The starting design was a 64-residue minibinder that laid its first and third helices across the β-strands of a fungal single-stranded DNA binding protein from leotiomyceta.

Target: MSSFMLRRALRTSAPIARTFSTSSPRSSFAKMTIVGRLADSPELQATSTGQEVLKYAVGTSSGRGESQKTNWFKVASFLPEGPQREFITSLDKGTLVYVEGEASYSKYSDKDGKEMQSLNLIQTKFEVLSPRKPAQ

Starting design: QSSRLRLFIQVFTWMFGGEQAADFMREFYRRNMHLLGPSPRPSSEAMARFFEAAMREYERRYQQ

Here is the predicted structure of the unmutated complex.
């Protein structure tokens, strides 16, 4: 009875603008491009059910002599099995690489109470710029 | 699914360190596993977006 009239009135005032204002405004992120050298061969970590993550670290150096600094970035890559992933896992320590990805920075205390810092990327692009010189 | 959760915890803890990161990923996965989609084997994009979302939430919660 009266609820029919109330619902009909409410439907004539569609608040489509309200839907737009509730979109996720809190999403923020950083994208980063790094050029650096692999700390070691990339490691594939997988489950028996086929979920796979490729993990590696890239070092970037700046400065010279006594002021030289190296930043280490921990990178996770979710590339599926295939030629590109096989290529990346074949790379050796010291390979010069170009990596793009979403970046984050974190601070934490390890089990001994030592403060640690971590620079992290989720890979979106990977390229080899210069293979490591063969030394084997 | 439980082996997938273990993998995600291991990777996230490797990246962010500490017990706080492990506890966070355990909670985040439980609440947000729908972001991986309905497939039993999520795509590379779904996996990456899931971890990107986890990183963003972790930073928002603990970057103080």
């Amino acid at each position: 009875m009266s609820s029919f009239m109330l619902r009909r009135a409410l439907r004539t005032s569609a608040p489509i603008a309200r839907t737009f204002s509730t979109s996720s405004p809190r999403s923020s992120f950083a994208k980063m491009t790094i050029v650096g050298r692999l700390a070691d061969s990339p490691e594939l970590q997988a489950t028996s059910t086929g979920q796979e993550v490729l993990k590696y670290a890239v070092g970037t150096s700046s400065g010279r002599g006594e002021s030289q600094k190296t930043n280490w970035f921990k990178v996770a890559s979710f590339l599926p099995e295939g030629p590109q992933r096989e290529f990346i896992t074949s790379l050796d320590k010291g390979t010069l690489v170009y990596v793009e990805g979403e970046a984050s920075y974190s601070k934490y205390s390890d089990k001994d109470g030592k403060e640690m810092q971590s620079l992290n990327l989720i890979q979106t692009k990977f390229e080899v710029l210069s293979p490591r010189k063969p030394a084997q | 699914q439980s082996s997938r959760l273990r993998l995600f915890i291991q990777v996230f803890t490797w990246m962010f360190g500490g017990e706080q990161a492990a506890d966070f990923m355990r909670e985040f996965y439980r609440r947000n596993m729908h972001l991986l989609g309905p497939s039993p084997r999520p795509s590379s994009e779904a996996m990456a977006r899931f971890f990107e979302a986890a990183m963003r939430e972790y930073e928002r919660r603990y970057q103080q």

Helix 1 ran from target Thr47 and Gln51 toward Lys74 and Asn120, while helix 3 covered target Phe78, Glu102, Ser104 and Ile122. All structures and binding outcomes here came from computation rather than experiment. Each design was built on and compared with the reference, the best sequence up to that point.

## Design 1: position 56

Arginine 56 to asparagine changed a helix 3 residue that lay against target Phe29 and formed a salt bridge with target Glu102. Predicted affinity after the substitution was sharply reduced. No reliable pose emerged, but a short, neutral asparagine presumably could not replace the ion pair.

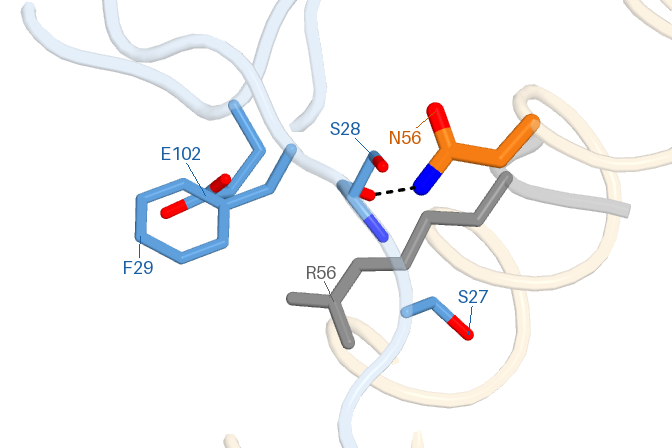
Arginine 56 to asparagine near target Phe29 and Glu102, with the old side chain gray, the new one orange and target residues blue. Dashes in these pictures mark polar contacts in a single prediction; a bond that most other predictions lack is treated as absent in the text.

## Design 2: position 52

Glutamate 52 to valine replaced a helix 3 acid that touched target Ile122 and the likewise negative target Glu102. The modelled result was a large improvement, and this became the reference. Valine kept both neighbors, so relief of charge repulsion was the likely cause. Contacts shifted elsewhere too, with binder Phe8 now meeting target Phe78.

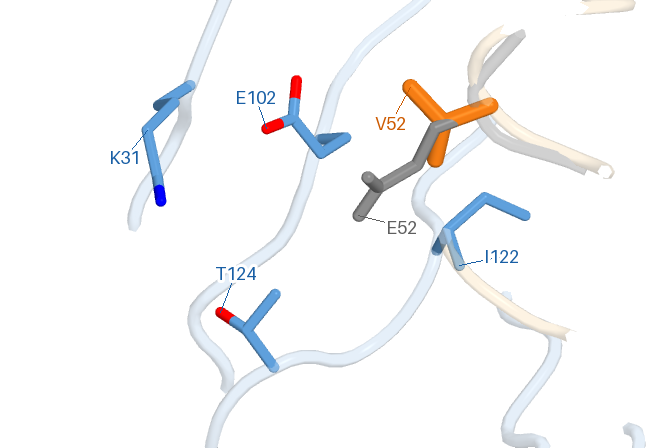
Glutamate 52 to valine beside target Glu102 and Ile122.

## Design 3: positions 17 and 56

Glycine 17 to lysine came with arginine 56 to leucine. The loop glycine grazed target Tyr108, while the arginine now both paired with target Glu102 and hydrogen-bonded to the target backbone at Ala30 and Ala103. Computationally, this binder bound far less favorably than the reference. Leucine only brushed target Ser28, and lysine reached Tyr108 but approached the positive target Lys74. Either could have hurt.

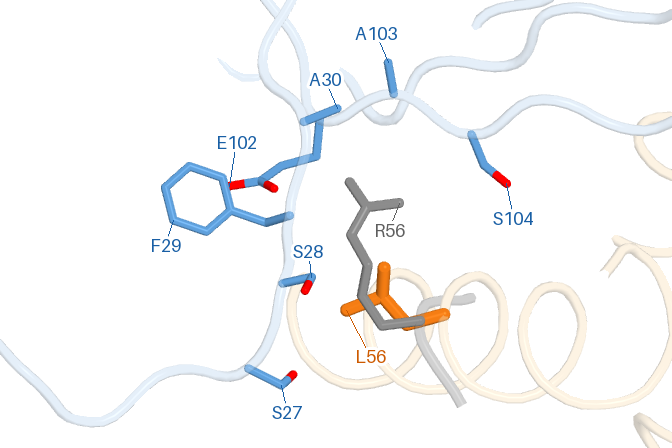
Arginine 56 to leucine among target Ser28, Ala30, Glu102 and Ala103.

## Design 4: positions 3 and 4

Serine 3 to proline and arginine 4 to leucine altered the start of helix 1, where they touched target Thr47 and Gln51, respectively. Predicted binding improved, and both joined Val52 in the reference. Those contacts persisted, and proline added target Thr49. Proline often suits a helix's first turn, though the gain could have come from either substitution.

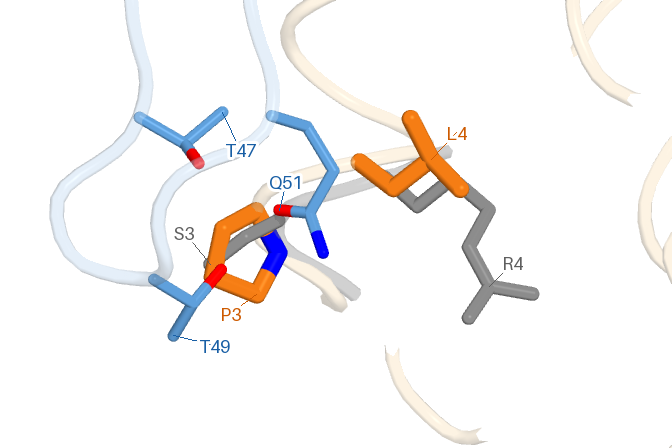
Serine 3 to proline and arginine 4 to leucine against target Thr47, Thr49 and Gln51.

## Design 5: position 51

Phenylalanine 51 to aspartate replaced a helix 3 ring resting on target Phe78 and Ile122. It was predicted to reduce affinity greatly. Aspartate stayed beside both, probably burying a charge on a hydrophobic patch, and binder Arg56 lost its hydrogen bonds to the target backbone.

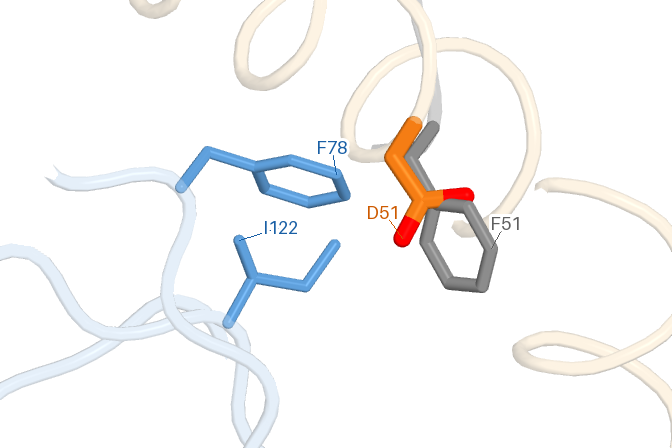
Phenylalanine 51 to aspartate beside target Phe78 and Ile122.

## Design 6: position 15

Methionine 15 to leucine changed a helix 1 residue nestled among target Val75, Ala76, Asn120 and Ile122. The prediction flagged a loss of affinity. Leucine kept Asn120 and met target Lys74 but left the hydrophobic residues, suggesting that its branched side chain lacked methionine's reach.

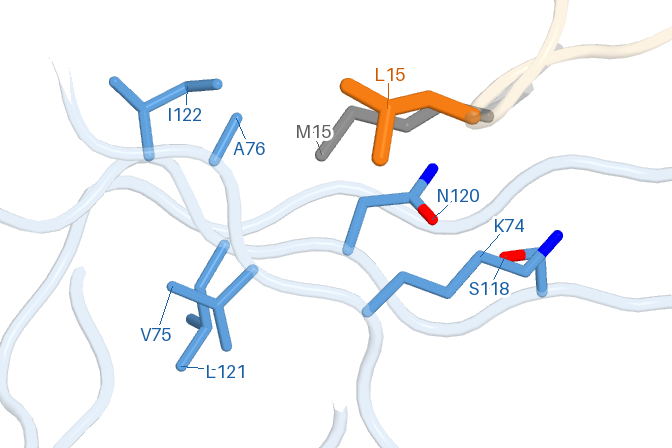
Methionine 15 to leucine among target Lys74, Val75, Ala76, Asn120 and Ile122.

## Design 7: positions 3 and 7

Proline 3 to glycine accompanied leucine 7 to threonine. The proline touched target Thr47 and Thr49, and the leucine spanned target Gln45, Thr47 and Gln51 through Val53. Computed affinity afterward was reduced. Glycine hardly reached Thr47, and threonine retained only Gln45 and Val53. Thinner packing and a less stable helix were both plausible causes.

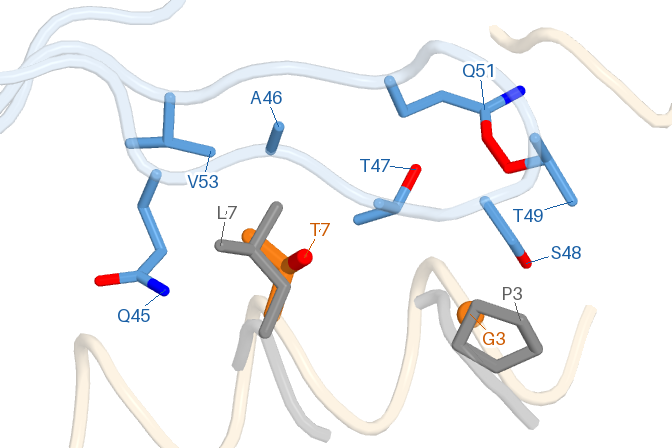
Proline 3 to glycine and leucine 7 to threonine near target Gln45, Thr47, Thr49 and Val53.

## Design 8: positions 15 and 56

Methionine 15 to leucine returned with arginine 56 to lysine, changing the residues that engaged target Val75 and Glu102, respectively. The modelled effect was a severe impairment. Leucine again withdrew from the hydrophobic residues, while lysine merely skimmed target Ser28, Phe29 and Glu102. Since leucine alone had cost less, lysine probably added damage despite conserving the charge.

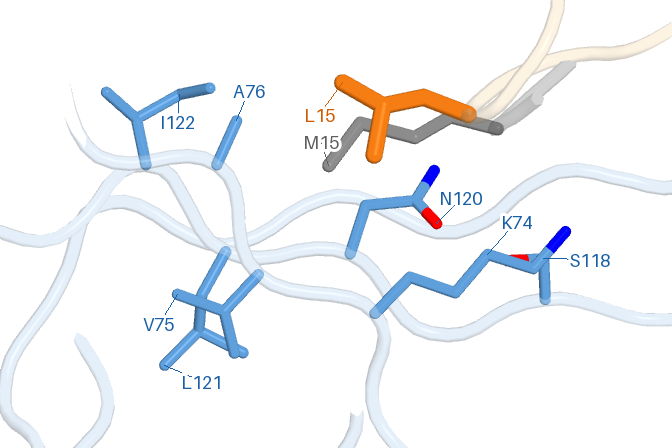
Methionine 15 to leucine near target Lys74, Val75, Asn120 and Ile122.

## Design 9: positions 15 and 52

Methionine 15 to tryptophan was paired with valine 52 to lysine. Both old residues touched target Ile122, and the valine also met target Glu102. In the computation, this binder compared very unfavorably with the reference. Tryptophan hydrogen-bonded to target Ser104 and lysine formed a salt bridge with Glu102, yet binder Arg56 lost its hold on the target backbone. Crowding by the indole or competition for Glu102 may have outweighed the new bonds.

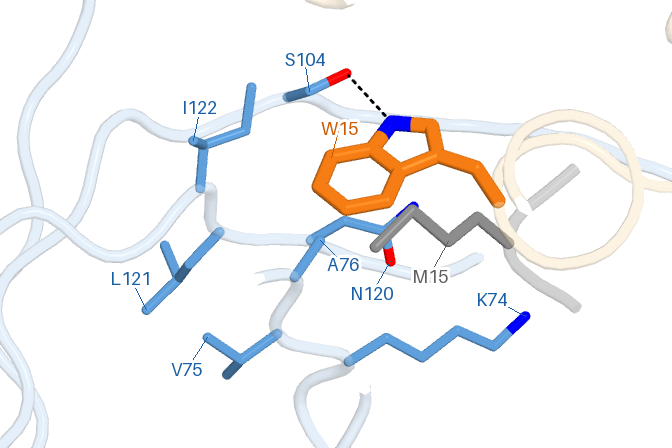
Methionine 15 to tryptophan among target Ala76, Ser104, Asn120 and Ile122.

## Design 10: positions 48 and 63

Alanine 48 to lysine changed a helix 3 contact with target Phe78, and glutamine 63 to methionine changed a tail residue grazing target Tyr105 through Lys107. Predicted binding held about level, and the reference stayed. Lysine added target Ile122 and methionine settled on target Ser106, contacts perhaps too peripheral to matter.

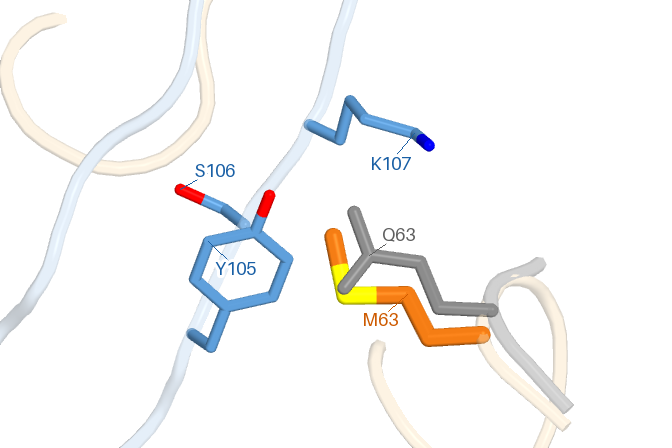
Glutamine 63 to methionine beside target Tyr105, Ser106 and Lys107.

## Design 11: position 17

Glycine 17 to glutamate put an acid in the loop skirting target Tyr108. Compared with the reference, it was predicted to reduce affinity. Glutamate leaned on Tyr108 and formed a salt bridge with target Lys74, but binder Ala48 left target Phe78 and binder Glu59 lost its hydrogen bond to target Ser104. A small shift in seating may have cost more than the bridge gained.

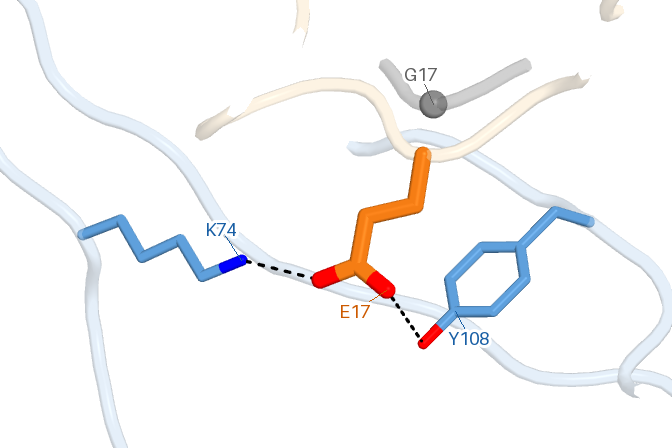
Glycine 17 to glutamate near target Lys74 and Tyr108.

## Design 12: position 56

Arginine 56 to phenylalanine exchanged the partner of target Ala30, Glu102 and Ala103 for an aromatic ring. The calculation signalled a large affinity loss. The ring rested on target Phe29, which apparently could not compensate for the missing salt bridge and hydrogen bonds.

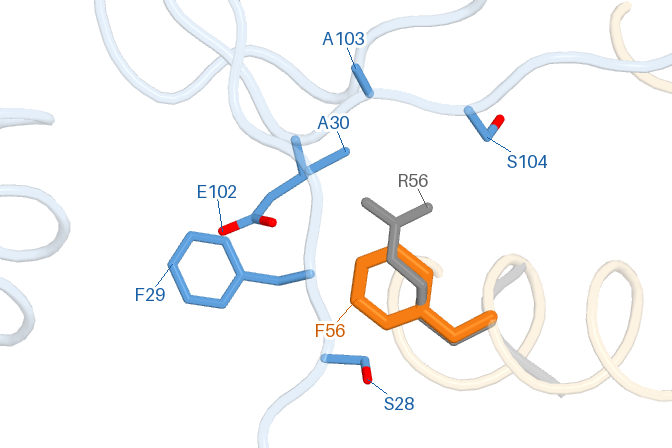
Arginine 56 to phenylalanine among target Phe29, Ala30, Glu102 and Ala103.

## Design 13: positions 4 and 52

Leucine 4 to arginine restored the starting residue beside target Gln51, while valine 52 to isoleucine enlarged the side chain against target Glu102 and Ile122. Expected affinity fell. Both positions kept their partners, so the contacts did not explain the loss.

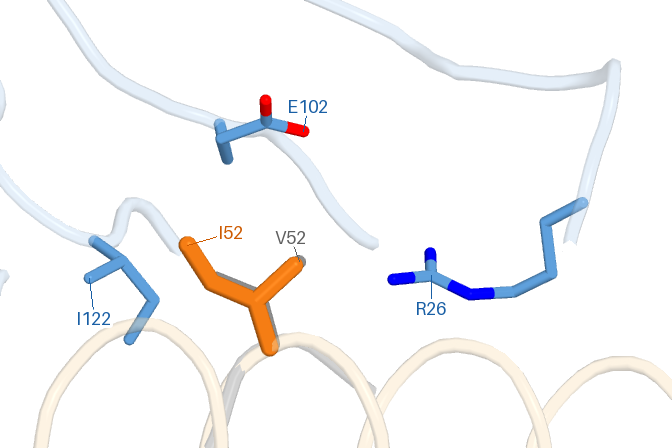
Valine 52 to isoleucine near target Arg26, Glu102 and Ile122.

## Design 14: position 48

Alanine 48 to tyrosine placed a ring where a methyl group had met target Phe78. The prediction was a wash, and the reference stood. Tyrosine also reached target Glu102, Ile122 and Thr124, but binder Glu59 lost its hydrogen bond to target Ser104, possibly offsetting the extra packing.

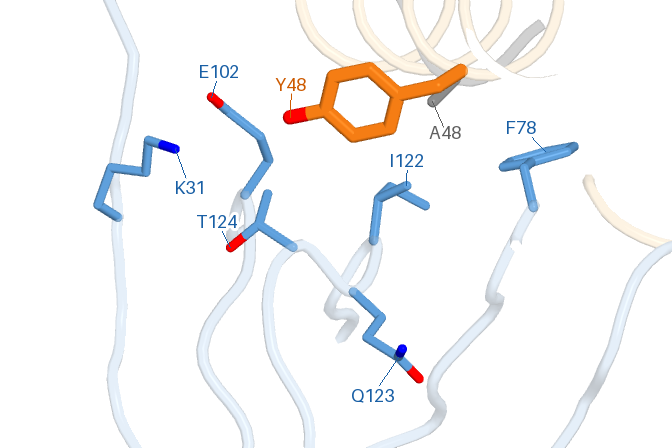
Alanine 48 to tyrosine among target Phe78, Glu102, Ile122 and Thr124.

## Design 15: positions 51 and 56

Phenylalanine 51 to isoleucine came with arginine 56 to lysine. The ring had covered target Phe78 and Ile122, and the arginine had held target Ala30, Glu102 and Ala103. Computationally, binding was far weaker than in the reference. Isoleucine kept the ring's neighbors, whereas lysine gave up the arginine's partners and hydrogen-bonded to the backbone of target Ser28. That made lysine the likelier culprit, although neither substitution was tested alone.

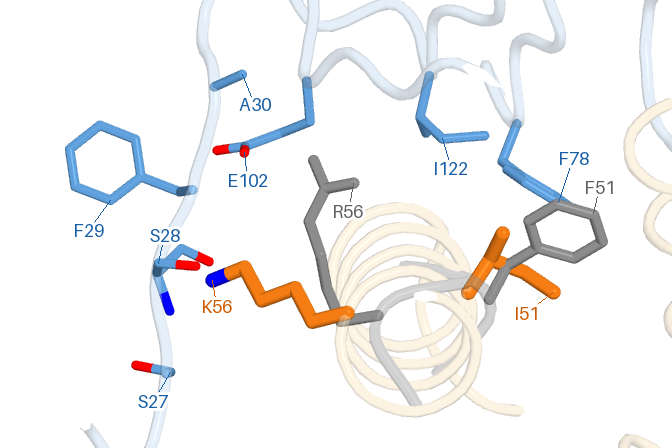
Phenylalanine 51 to isoleucine and arginine 56 to lysine near target Ser28, Phe78, Glu102 and Ile122.

## Design 16: positions 10 and 17

Glutamine 10 to aspartate changed a helix 1 residue hydrogen-bonded to target Gln45, and glycine 17 to proline changed the loop beside target Tyr108. Modelled binding held roughly steady, and neither was kept. Aspartate preserved the hydrogen bond and proline lay against Tyr108, suggesting that this loop did not strictly require glycine.

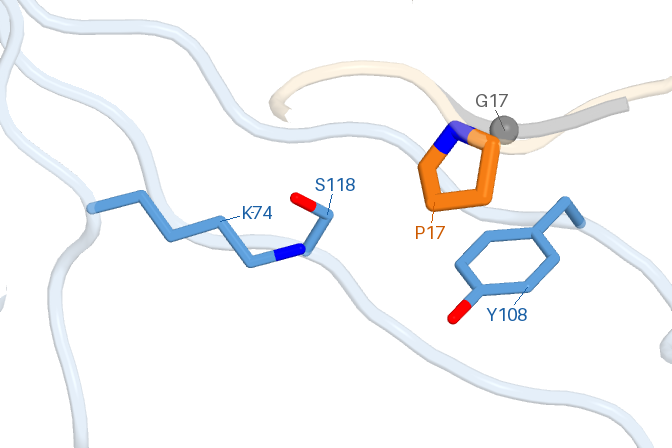
Glycine 17 to proline near target Lys74, Tyr108 and Ser118.

## The final design

The best design carried glutamate 52 to valine, serine 3 to proline and arginine 4 to leucine. It was predicted to bind far better than the start, with a confidently modelled interface.

Final design: QSPLLRLFIQVFTWMFGGEQAADFMREFYRRNMHLLGPSPRPSSEAMARFFVAAMREYERRYQQ

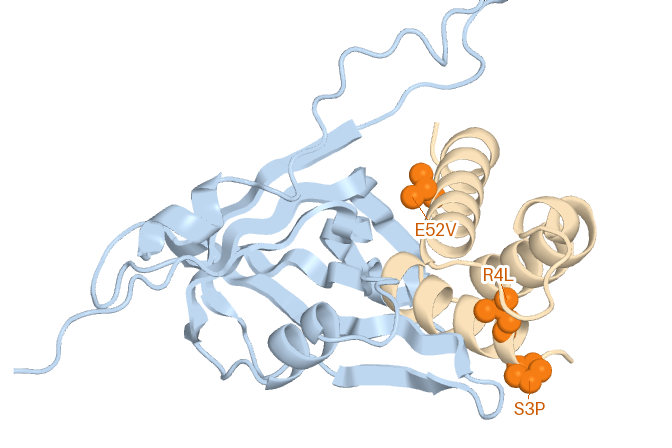
The final complex, with the target pale blue, the binder pale orange and the substituted side chains as orange spheres.

On helix 1, the predictions favored Pro3 with Leu4, leucine at 7 and a long, flexible methionine at 15 reaching target Val75, Ala76 and Ile122. Binder Trp14 also lay in the interface but was never varied. On helix 3, they favored hydrophobic Phe51 over target Phe78, a small neutral valine at 52 beside target Glu102, and arginine at 56, whose guanidinium could engage both that glutamate and the target backbone.

They disfavored an acid at binder position 51 or 52, leucine at 15, and every design that put a charge at 17 or replaced Arg56, even with lysine. Binder positions 10, 48 and 63 tolerated the substitutions tried, and added contacts or salt bridges did not by themselves ensure better predicted binding.